A binder for this site has two kinds of chemistry to satisfy. The helices of the target expose aromatic and aliphatic side chains, which are best buried away from water, while the neighbouring glycine-rich turn presents bare backbone flanked by polar and charged groups, which need partners if they are covered. The target is a sigma factor-like helix-turn-helix DNA-binding protein from Lentzea, possibly a single domain of it, and the binder is a nanobody of 115 residues. Nothing here rests on a binding measurement: every structure and outcome is a prediction.

Target sequence: MTTRGTRTPGAGLVADALSALEPEHRVVVVRAFYGGESVTELSAALGLSRAVVKFRLHLGLHAFRKALQENGVMES

Starting nanobody: EVQLVESGGGLVQTGDSLRLSCAASGSEDDFFQMAWFRQAPGKQRELVARVNVLEPPEYADFAKVRFTISRDTAKQTVYLQMSSLRPEDTAVYYCAVLRSGKYYWGQGTQVTVSS

Backbone model:
Amino acid sequence: MTTRGTRTPGAGLVADALSALEPEHRVVVVRAFYGGESVTELSAALGLSRAVVKFRLHLGLHAFRKALQENGVMES
Amino acid sequence: EVQLVESGGGLVQTGDSLRLSCAASGSEDDFFQMAWFRQAPGKQRELVARVNVLEPPEYADFAKVRFTISRDTAKQTVYLQMSSLRPEDTAVYYCAVLRSGKYYWGQGTQVTVSS
Repeated sequence: MTTRGTRTPGAGLVADALSALEPEHRVVVVRAFYGGESVTELSAALGLSRAVVKFRLHLGLHAFRKALQENGVMES
Repeated sequence: EVQLVESGGGLVQTGDSLRLSCAASGSEDDFFQMAWFRQAPGKQRELVARVNVLEPPEYADFAKVRFTISRDTAKQTVYLQMSSLRPEDTAVYYCAVLRSGKYYWGQGTQVTVSS
């Protein structure tokens, strides 16, 4: 059995990218895309306007994709 | 209130292809995760594929090579392209969306693959 540091494909990259997000962006991204909470539900749960929730989702997605891209691009 | 309308099922022969589609409506907010499940007679409903914007699509082992899930986010529509169909793919195929930790289901579309 090899002791090489074989990471779980995809899952490790996603976890790293999520950890790189600012906390306020990560919370809306995780709850929306993995928990299925709507913008309306997040607005109520977090005490934020729908516009702020949408803005944080937008910024969080951008940062998440950039973090994944940097990890994948630099690997090649 | 959420409504899901599947289409594209039918009777086909082994080796054929089919494309399923599903349109989601009845919600003011976007759906962030959509999926296809299937249920053969006497079996439990099982995941075929799921997609959200964060990750590459997730596929069940039986679907990884032969099926492709895709999404038109502007229309809240999800597709399943099925290739190299086999008799064991015979099932009712259900569209699903995730909202608040639970799946909402369509009525399903029958796919029947004959020998």

Residues are numbered sequentially along each chain, without an antibody numbering scheme. In the starting model, CDR2 lies on the hydrophobic helices, CDR3 follows the turn at target G35 and G36, and CDR1 reaches both nonpolar and polar groups. Each round edits the nanobody and compares the result with the parent sequence, meaning the best design up to that point.

The first round makes L54N+L98Y. In CDR2, L54 rests among target V29, F33, Y34, L61 and F64, and in CDR3, L98 covers target G35 and G36. Predicted binding is reduced, and the variant cannot be placed on the target with confidence. An amide is probably a poor occupant of so oily a patch, although the bulkier tyrosine may share the blame.

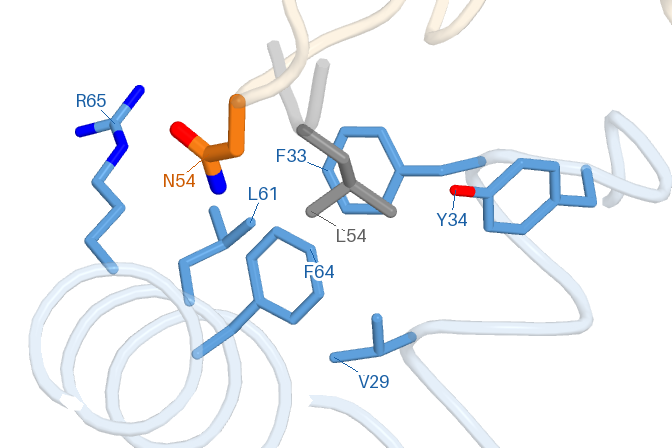
L54N laid onto the parent pose near target F33, Y34, L61 and F64, with the old side chain gray, the new one orange and target residues blue. These views use one predicted model apiece and draw its polar contacts as dashes; the text counts only contacts that most of the models share.

Round 2, L98D+R99Y, changes the leucine over the target's glycines and the adjacent arginine, which hydrogen-bonds to the backbone of target G36 and leans on target S38. The modelled interface deteriorates sharply, leaving no reliable pose. A carboxylate pressed against the turn would give up water with no positive partner in return, a plausible cost that cannot be separated from the effect of the tyrosine.

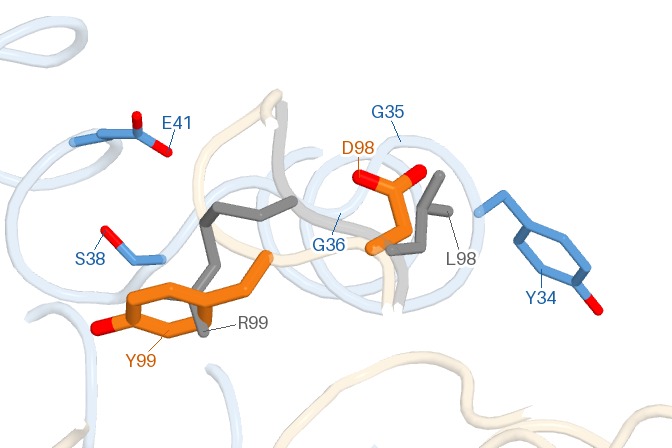
L98D+R99Y laid onto the parent pose beside target G35, G36 and S38.

In round 3 the edits are F32M+S100H. The binder's F32, in CDR1, contacts target A32, F33 and L57, while S100 hydrogen-bonds to target E41 and, backbone to backbone, to target G36. Predicted affinity falls, and the binding geometry becomes uncertain. Methionine lacks the flat face of a ring, and histidine may be too large to reproduce the serine's short reach to the glutamate.

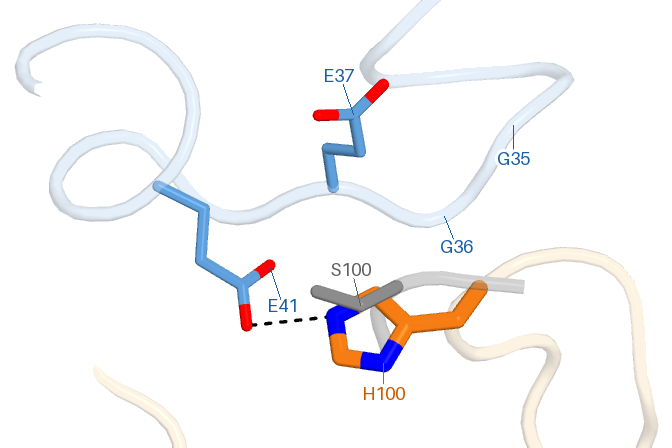
S100H with target G35, G36, E37 and E41.

Round 4 tries L54G+L98Y, again replacing the leucines on the hydrophobic patch and the turn. This pair is predicted to be very harmful and yields no dependable model of the complex. It differs from the round 1 variant only at position 54, so the larger loss suggests that removing that side chain costs even more than making it polar.

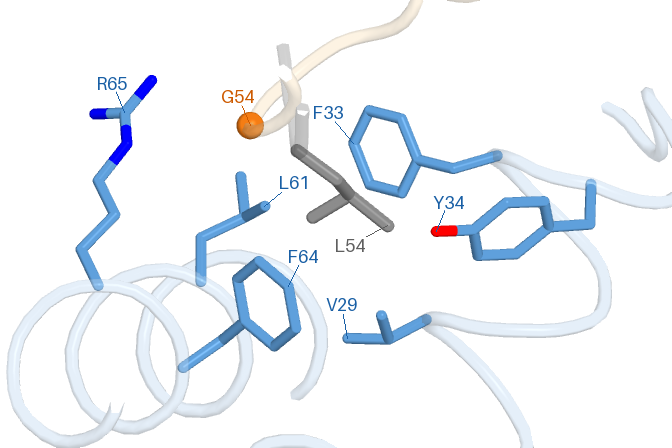
L54G laid onto the parent pose among target V29, F33, Y34, L61 and F64.

Round 5 introduces N52I+L54I in CDR2, where N52 only grazes target F33 and L54 occupies the hydrophobic patch. The modelled interface improves, and the variant becomes the parent sequence. I52 now lies against target F33 and Y34, while I54 keeps the leucine's partners. The added nonpolar cover on the rings is the likely benefit, though neither edit is tested alone.

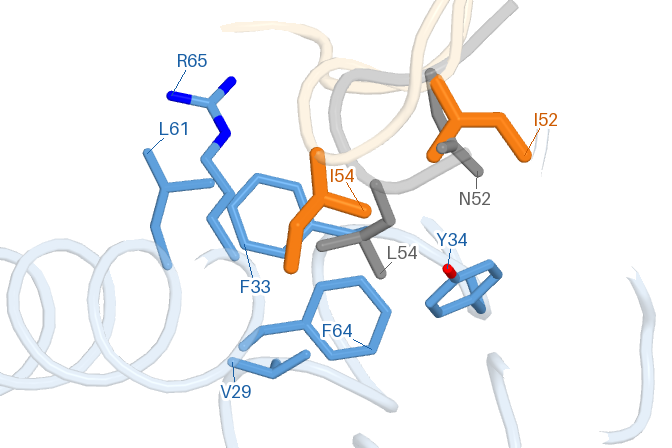
N52I+L54I with target V29, F33, Y34, L61 and F64.

Round 6 combines E55I+G101R. In CDR2, E55 touches and hydrogen-bonds to target Y34; in CDR3, G101 forms a backbone hydrogen bond with target G35. Predicted binding is improved, and both edits are carried forward. I55 contacts target Y34 and F64, and R101 keeps the backbone bond, rests on target G35 and adds a salt bridge to target E37. Each residue seems to suit its surroundings, hydrocarbon beside rings and a cation beside an acid. The neighbours adjust too: I54 leaves target F33 and Y34 and gains target R65, V53 loses a backbone hydrogen bond to that arginine, and L98 reaches target Y34.

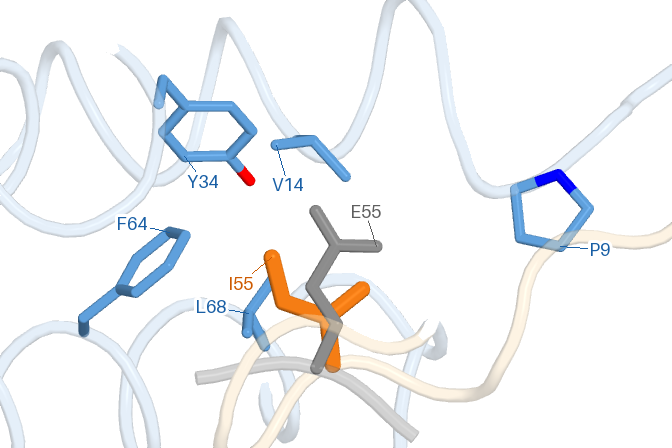
E55I with target V14, Y34, F64 and L68.

Round 7, I52N+R101G, restores two starting residues in place of the isoleucine on target F33 and Y34 and the arginine paired with target E37. Predicted affinity falls steeply, and no pose is convincing. The ring contacts, the salt bridge or both appear to matter in the present parent sequence.

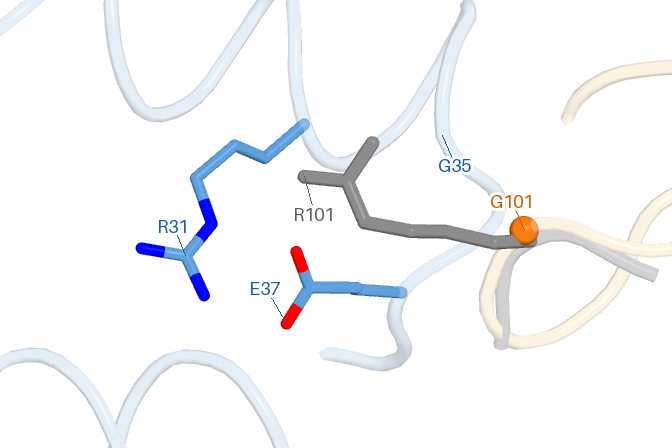
R101G with target R31, G35 and E37.

Round 8 makes D29T+R99N. In CDR1, D29 hydrogen-bonds to target S38 and T40 and forms a salt bridge with target R50, while R99 engages target G36 and S38. The modelled interface deteriorates greatly. T29 merely brushes target S38, N99 hardly reaches the target's glycines, and V53 loses contact with target L61. Threonine cannot replace the aspartate's charge, and the disappearance of this polar network probably accounts for much of the loss.

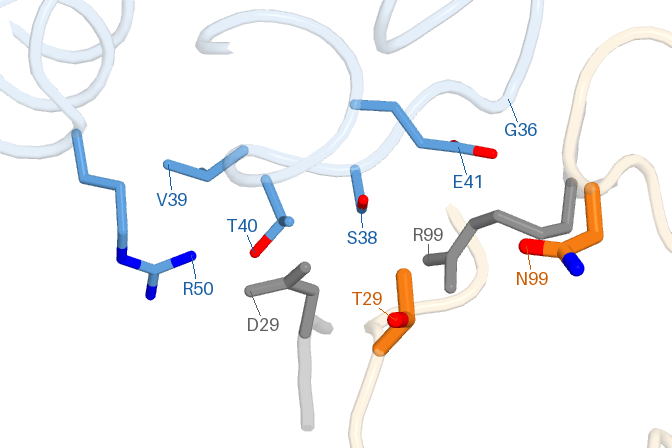
D29T+R99N with target G36, S38, T40 and R50.

In round 9, L98I+R101G alters the leucine lying across target Y34, G35 and G36 and the arginine that reaches target E37. Predicted binding is much reduced, with no trustworthy placement. Loss of the salt bridge is a suspect shared with round 7, but isoleucine, branching nearer the backbone, may also fit the turn less well.

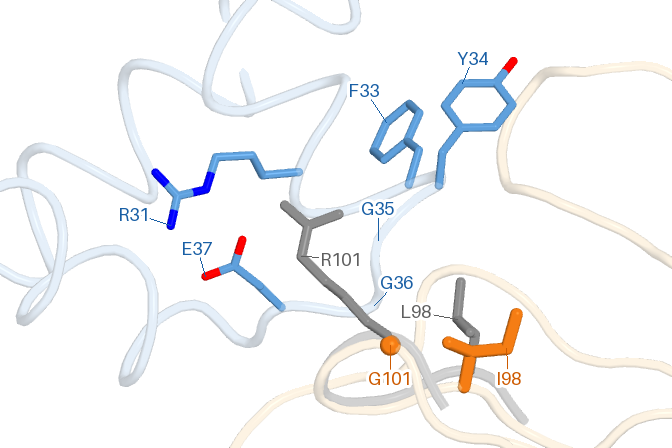
L98I+R101G with target Y34, G35, G36 and E37.

Round 10 tests Q33A+L98G. The binder's Q33, in CDR1, hydrogen-bonds to the backbone of target F33, and L98 covers the turn just beyond it. The combination is predicted to be strongly harmful, and the nanobody's position is left unresolved. Trimming both side chains presumably opens a gap over this stretch of the target.

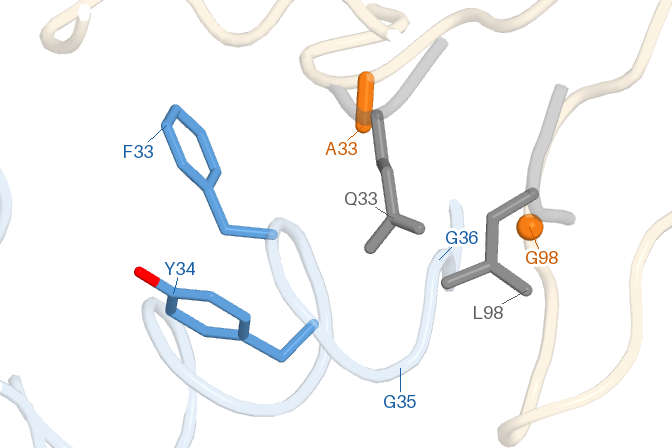
Q33A+L98G with target F33, Y34, G35 and G36.

Round 11, Q33L+R99F, replaces the residues that hydrogen-bond to the backbone of target F33 and G36, respectively. Predicted binding is essentially unchanged, and the parent sequence is retained. Both bonds vanish: L33 scarcely meets target F33, though F99 still rests on target S38. Meanwhile R101 moves its backbone bond from target G35 to G36, I55 gains target L61, and P56 and L98 lose target V73 and Y34, respectively. Neither original bond seems indispensable, perhaps because these shifts compensate.

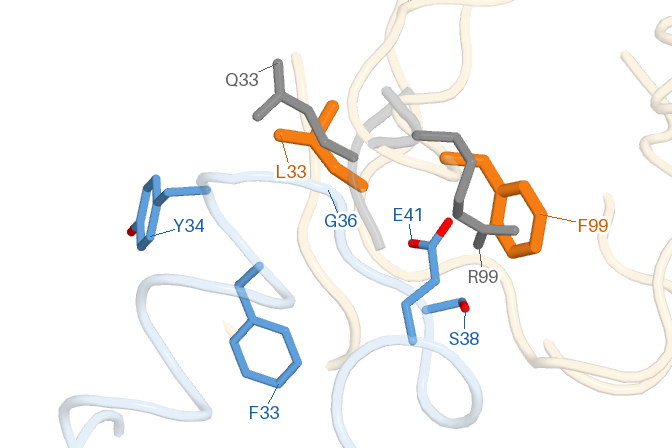
Q33L+R99F with target F33, Y34, G36 and S38.

Round 12 makes F32Q+I54F, where the binder's F32 sits on target A32 and F33, and I54 now lies against target L61, R65 and M74. Predicted affinity falls a long way, and no reliable complex emerges. Glutamine brings a polar group to a nonpolar contact, and a rigid ring at position 54 may not fit where an aliphatic chain does.

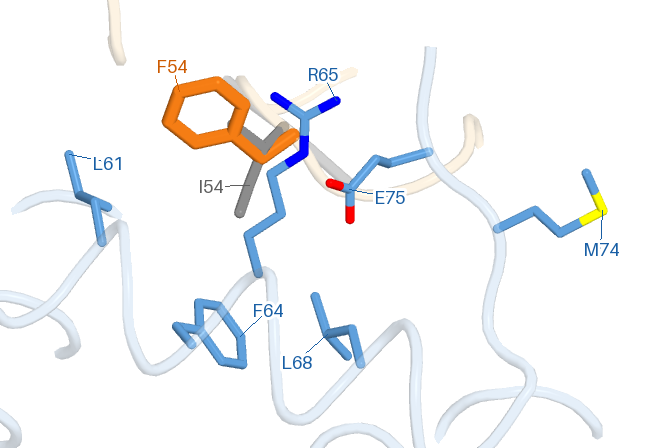
I54F with target L61, F64, R65, L68 and M74.

In round 13, I54G+S100H removes the side chain touching target L61, R65 and M74 and replaces the serine bonded to target G36 and E41. The modelled interface deteriorates severely, and the pose is in doubt. Both substitutions have appeared in earlier losing pairs, which is consistent with a need for bulk at position 54 and a small residue at 100, without proving either.

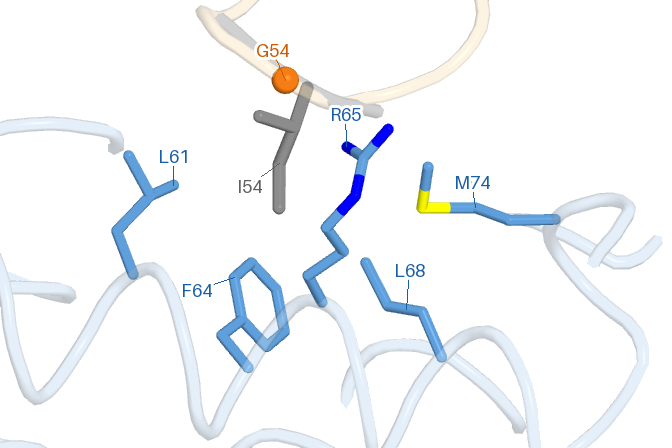
I54G laid onto the parent pose near target L61, F64, R65 and M74.

Round 14 brings D30E+V53G. D30, in CDR1, has no lasting contact with the target, whereas V53, in CDR2, touches target F33 and L61. Predicted affinity rises markedly, and this variant becomes the parent sequence. E30 also stays clear of the target and G53 only skims target F33, so their own contacts do not explain the gain. Around them, I54 trades target L61 for L68, I55 gains target F33, and D29 hydrogen-bonds to the backbone of target V39. Glycine may let CDR2 settle more favourably, but a contribution from E30 cannot be excluded.

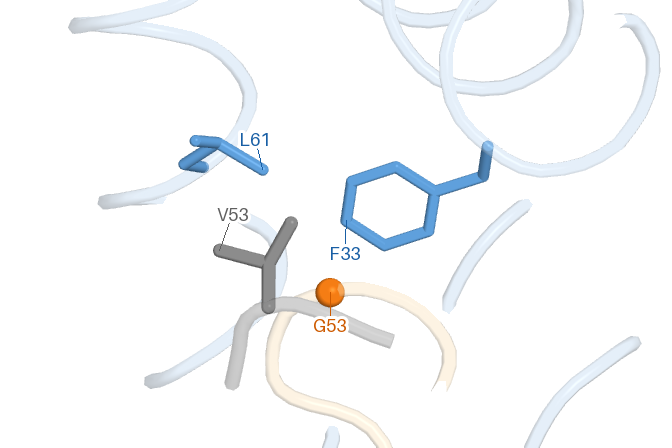
V53G with target F33 and L61.

Round 15 tries I55Y+R99N. I55 is by now nestled among target V14, F33 and F64, and R99 still contacts target G36 and S38. The edits are predicted to be very harmful, leaving the binding mode uncertain. Tyrosine may crowd the space that isoleucine fills, and the short asparagine also featured in the loss of round 8.

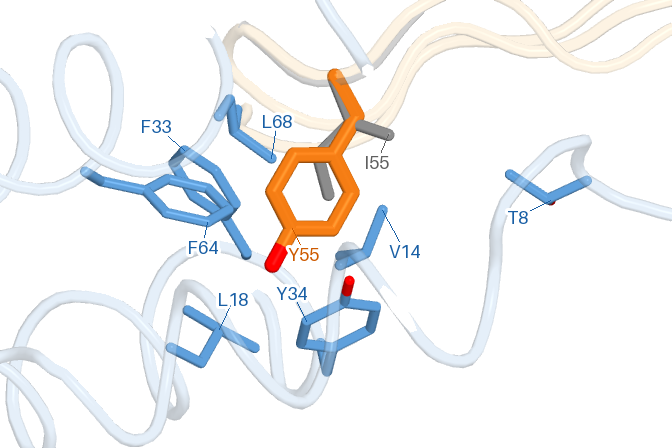
I55Y laid onto the parent pose near target V14, F33, Y34 and F64.

Round 16 is Q33M+R50I. Q33 bonds to the backbone of target F33, while the binder's own R50, in CDR2, has no persistent partner on the target. Predicted binding is greatly reduced, and the model finds no secure pose. The contacts offer little explanation, since round 11 tolerates losing the glutamine's bond; the binder's R50 might support the shape of the loops.

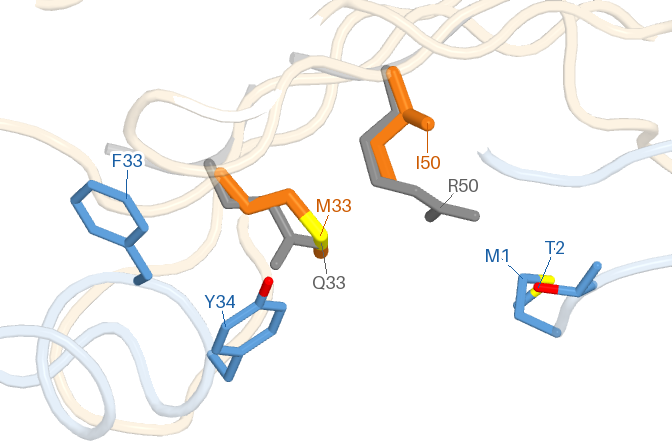
Q33M+R50I laid onto the parent pose near target F33 and Y34.

Round 17, G53K+I55N, changes the glycine beside target F33 and the isoleucine among target V14, F33 and F64. Predicted affinity falls substantially. K53 contacts target F33, and N55 hydrogen-bonds to target Y34 and still touches target F64, but I54 loses target L68 and D29 loses target V39. Gains from round 14 are thus undone, and a new hydrogen bond apparently does not repay the lost hydrophobic burial.

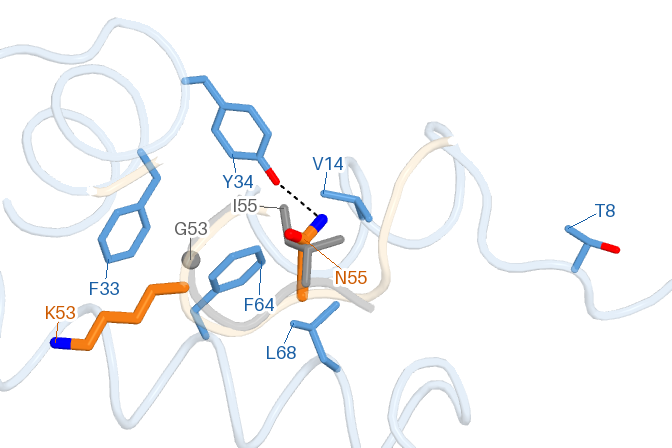
G53K+I55N with target V14, F33, Y34 and F64.

Round 18 makes E28V+R101Q. E28, in CDR1, forms a salt bridge with target R50, and R101 forms one with target E37. The modelled interface deteriorates heavily, with no well-defined pose. Neutral replacements remove charge pairing at both places, which is the likely cause, although their shares are unknown.

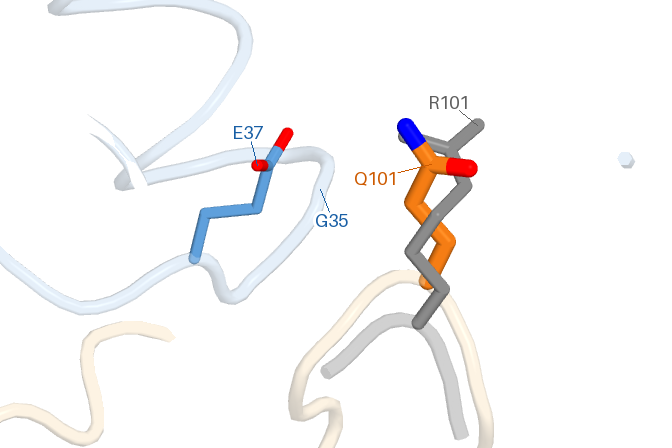
R101Q with target G35 and E37.

The best design overall is the parent sequence from round 14, carrying D30E+N52I+V53G+L54I+E55I+G101R. Its predicted binding is greatly improved over the start, and its interface is modelled with confidence.

Final nanobody: EVQLVESGGGLVQTGDSLRLSCAASGSEDEFFQMAWFRQAPGKQRELVARVIGIIPPEYADFAKVRFTISRDTAKQTVYLQMSSLRPEDTAVYYCAVLRSRKYYWGQGTQVTVSS

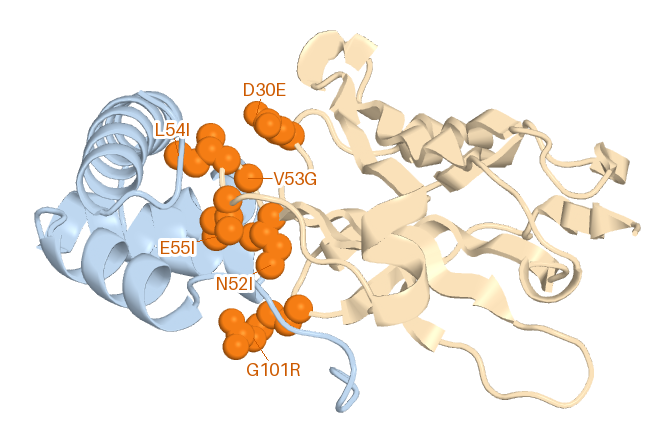
The final complex, with the target pale blue, the binder pale orange and the side chains that differ from the start as orange spheres.

The predictions favor a binder that covers the target's helices with medium-sized aliphatic side chains. I52 lies on target F33 and Y34, I54 on target F64, R65 and L68, and I55 on target V14, F33 and F64, with glycine at 53 apparently giving the loop room. The binder's F32 adds a ring against target A32 and F33, and P56 meets target V73 and M74. Along the turn, the preferred arrangement is leucine at 98, a small hydrogen-bonding serine at 100 facing target E41, and backbone pairing with target G35 and G36. Complementary charges complete the interface: acids at 28 and 29 for target R50, and arginine at 101 for target E37.

Because the edits come in pairs, these preferences are inferences, and positions 33 and 99 show latitude only in one combination. The models argue against glycine at 54, amides or aromatic rings at 54 and 55, replacing F32, L98 or the binder's R50, and neutralising the residues that form the salt bridges.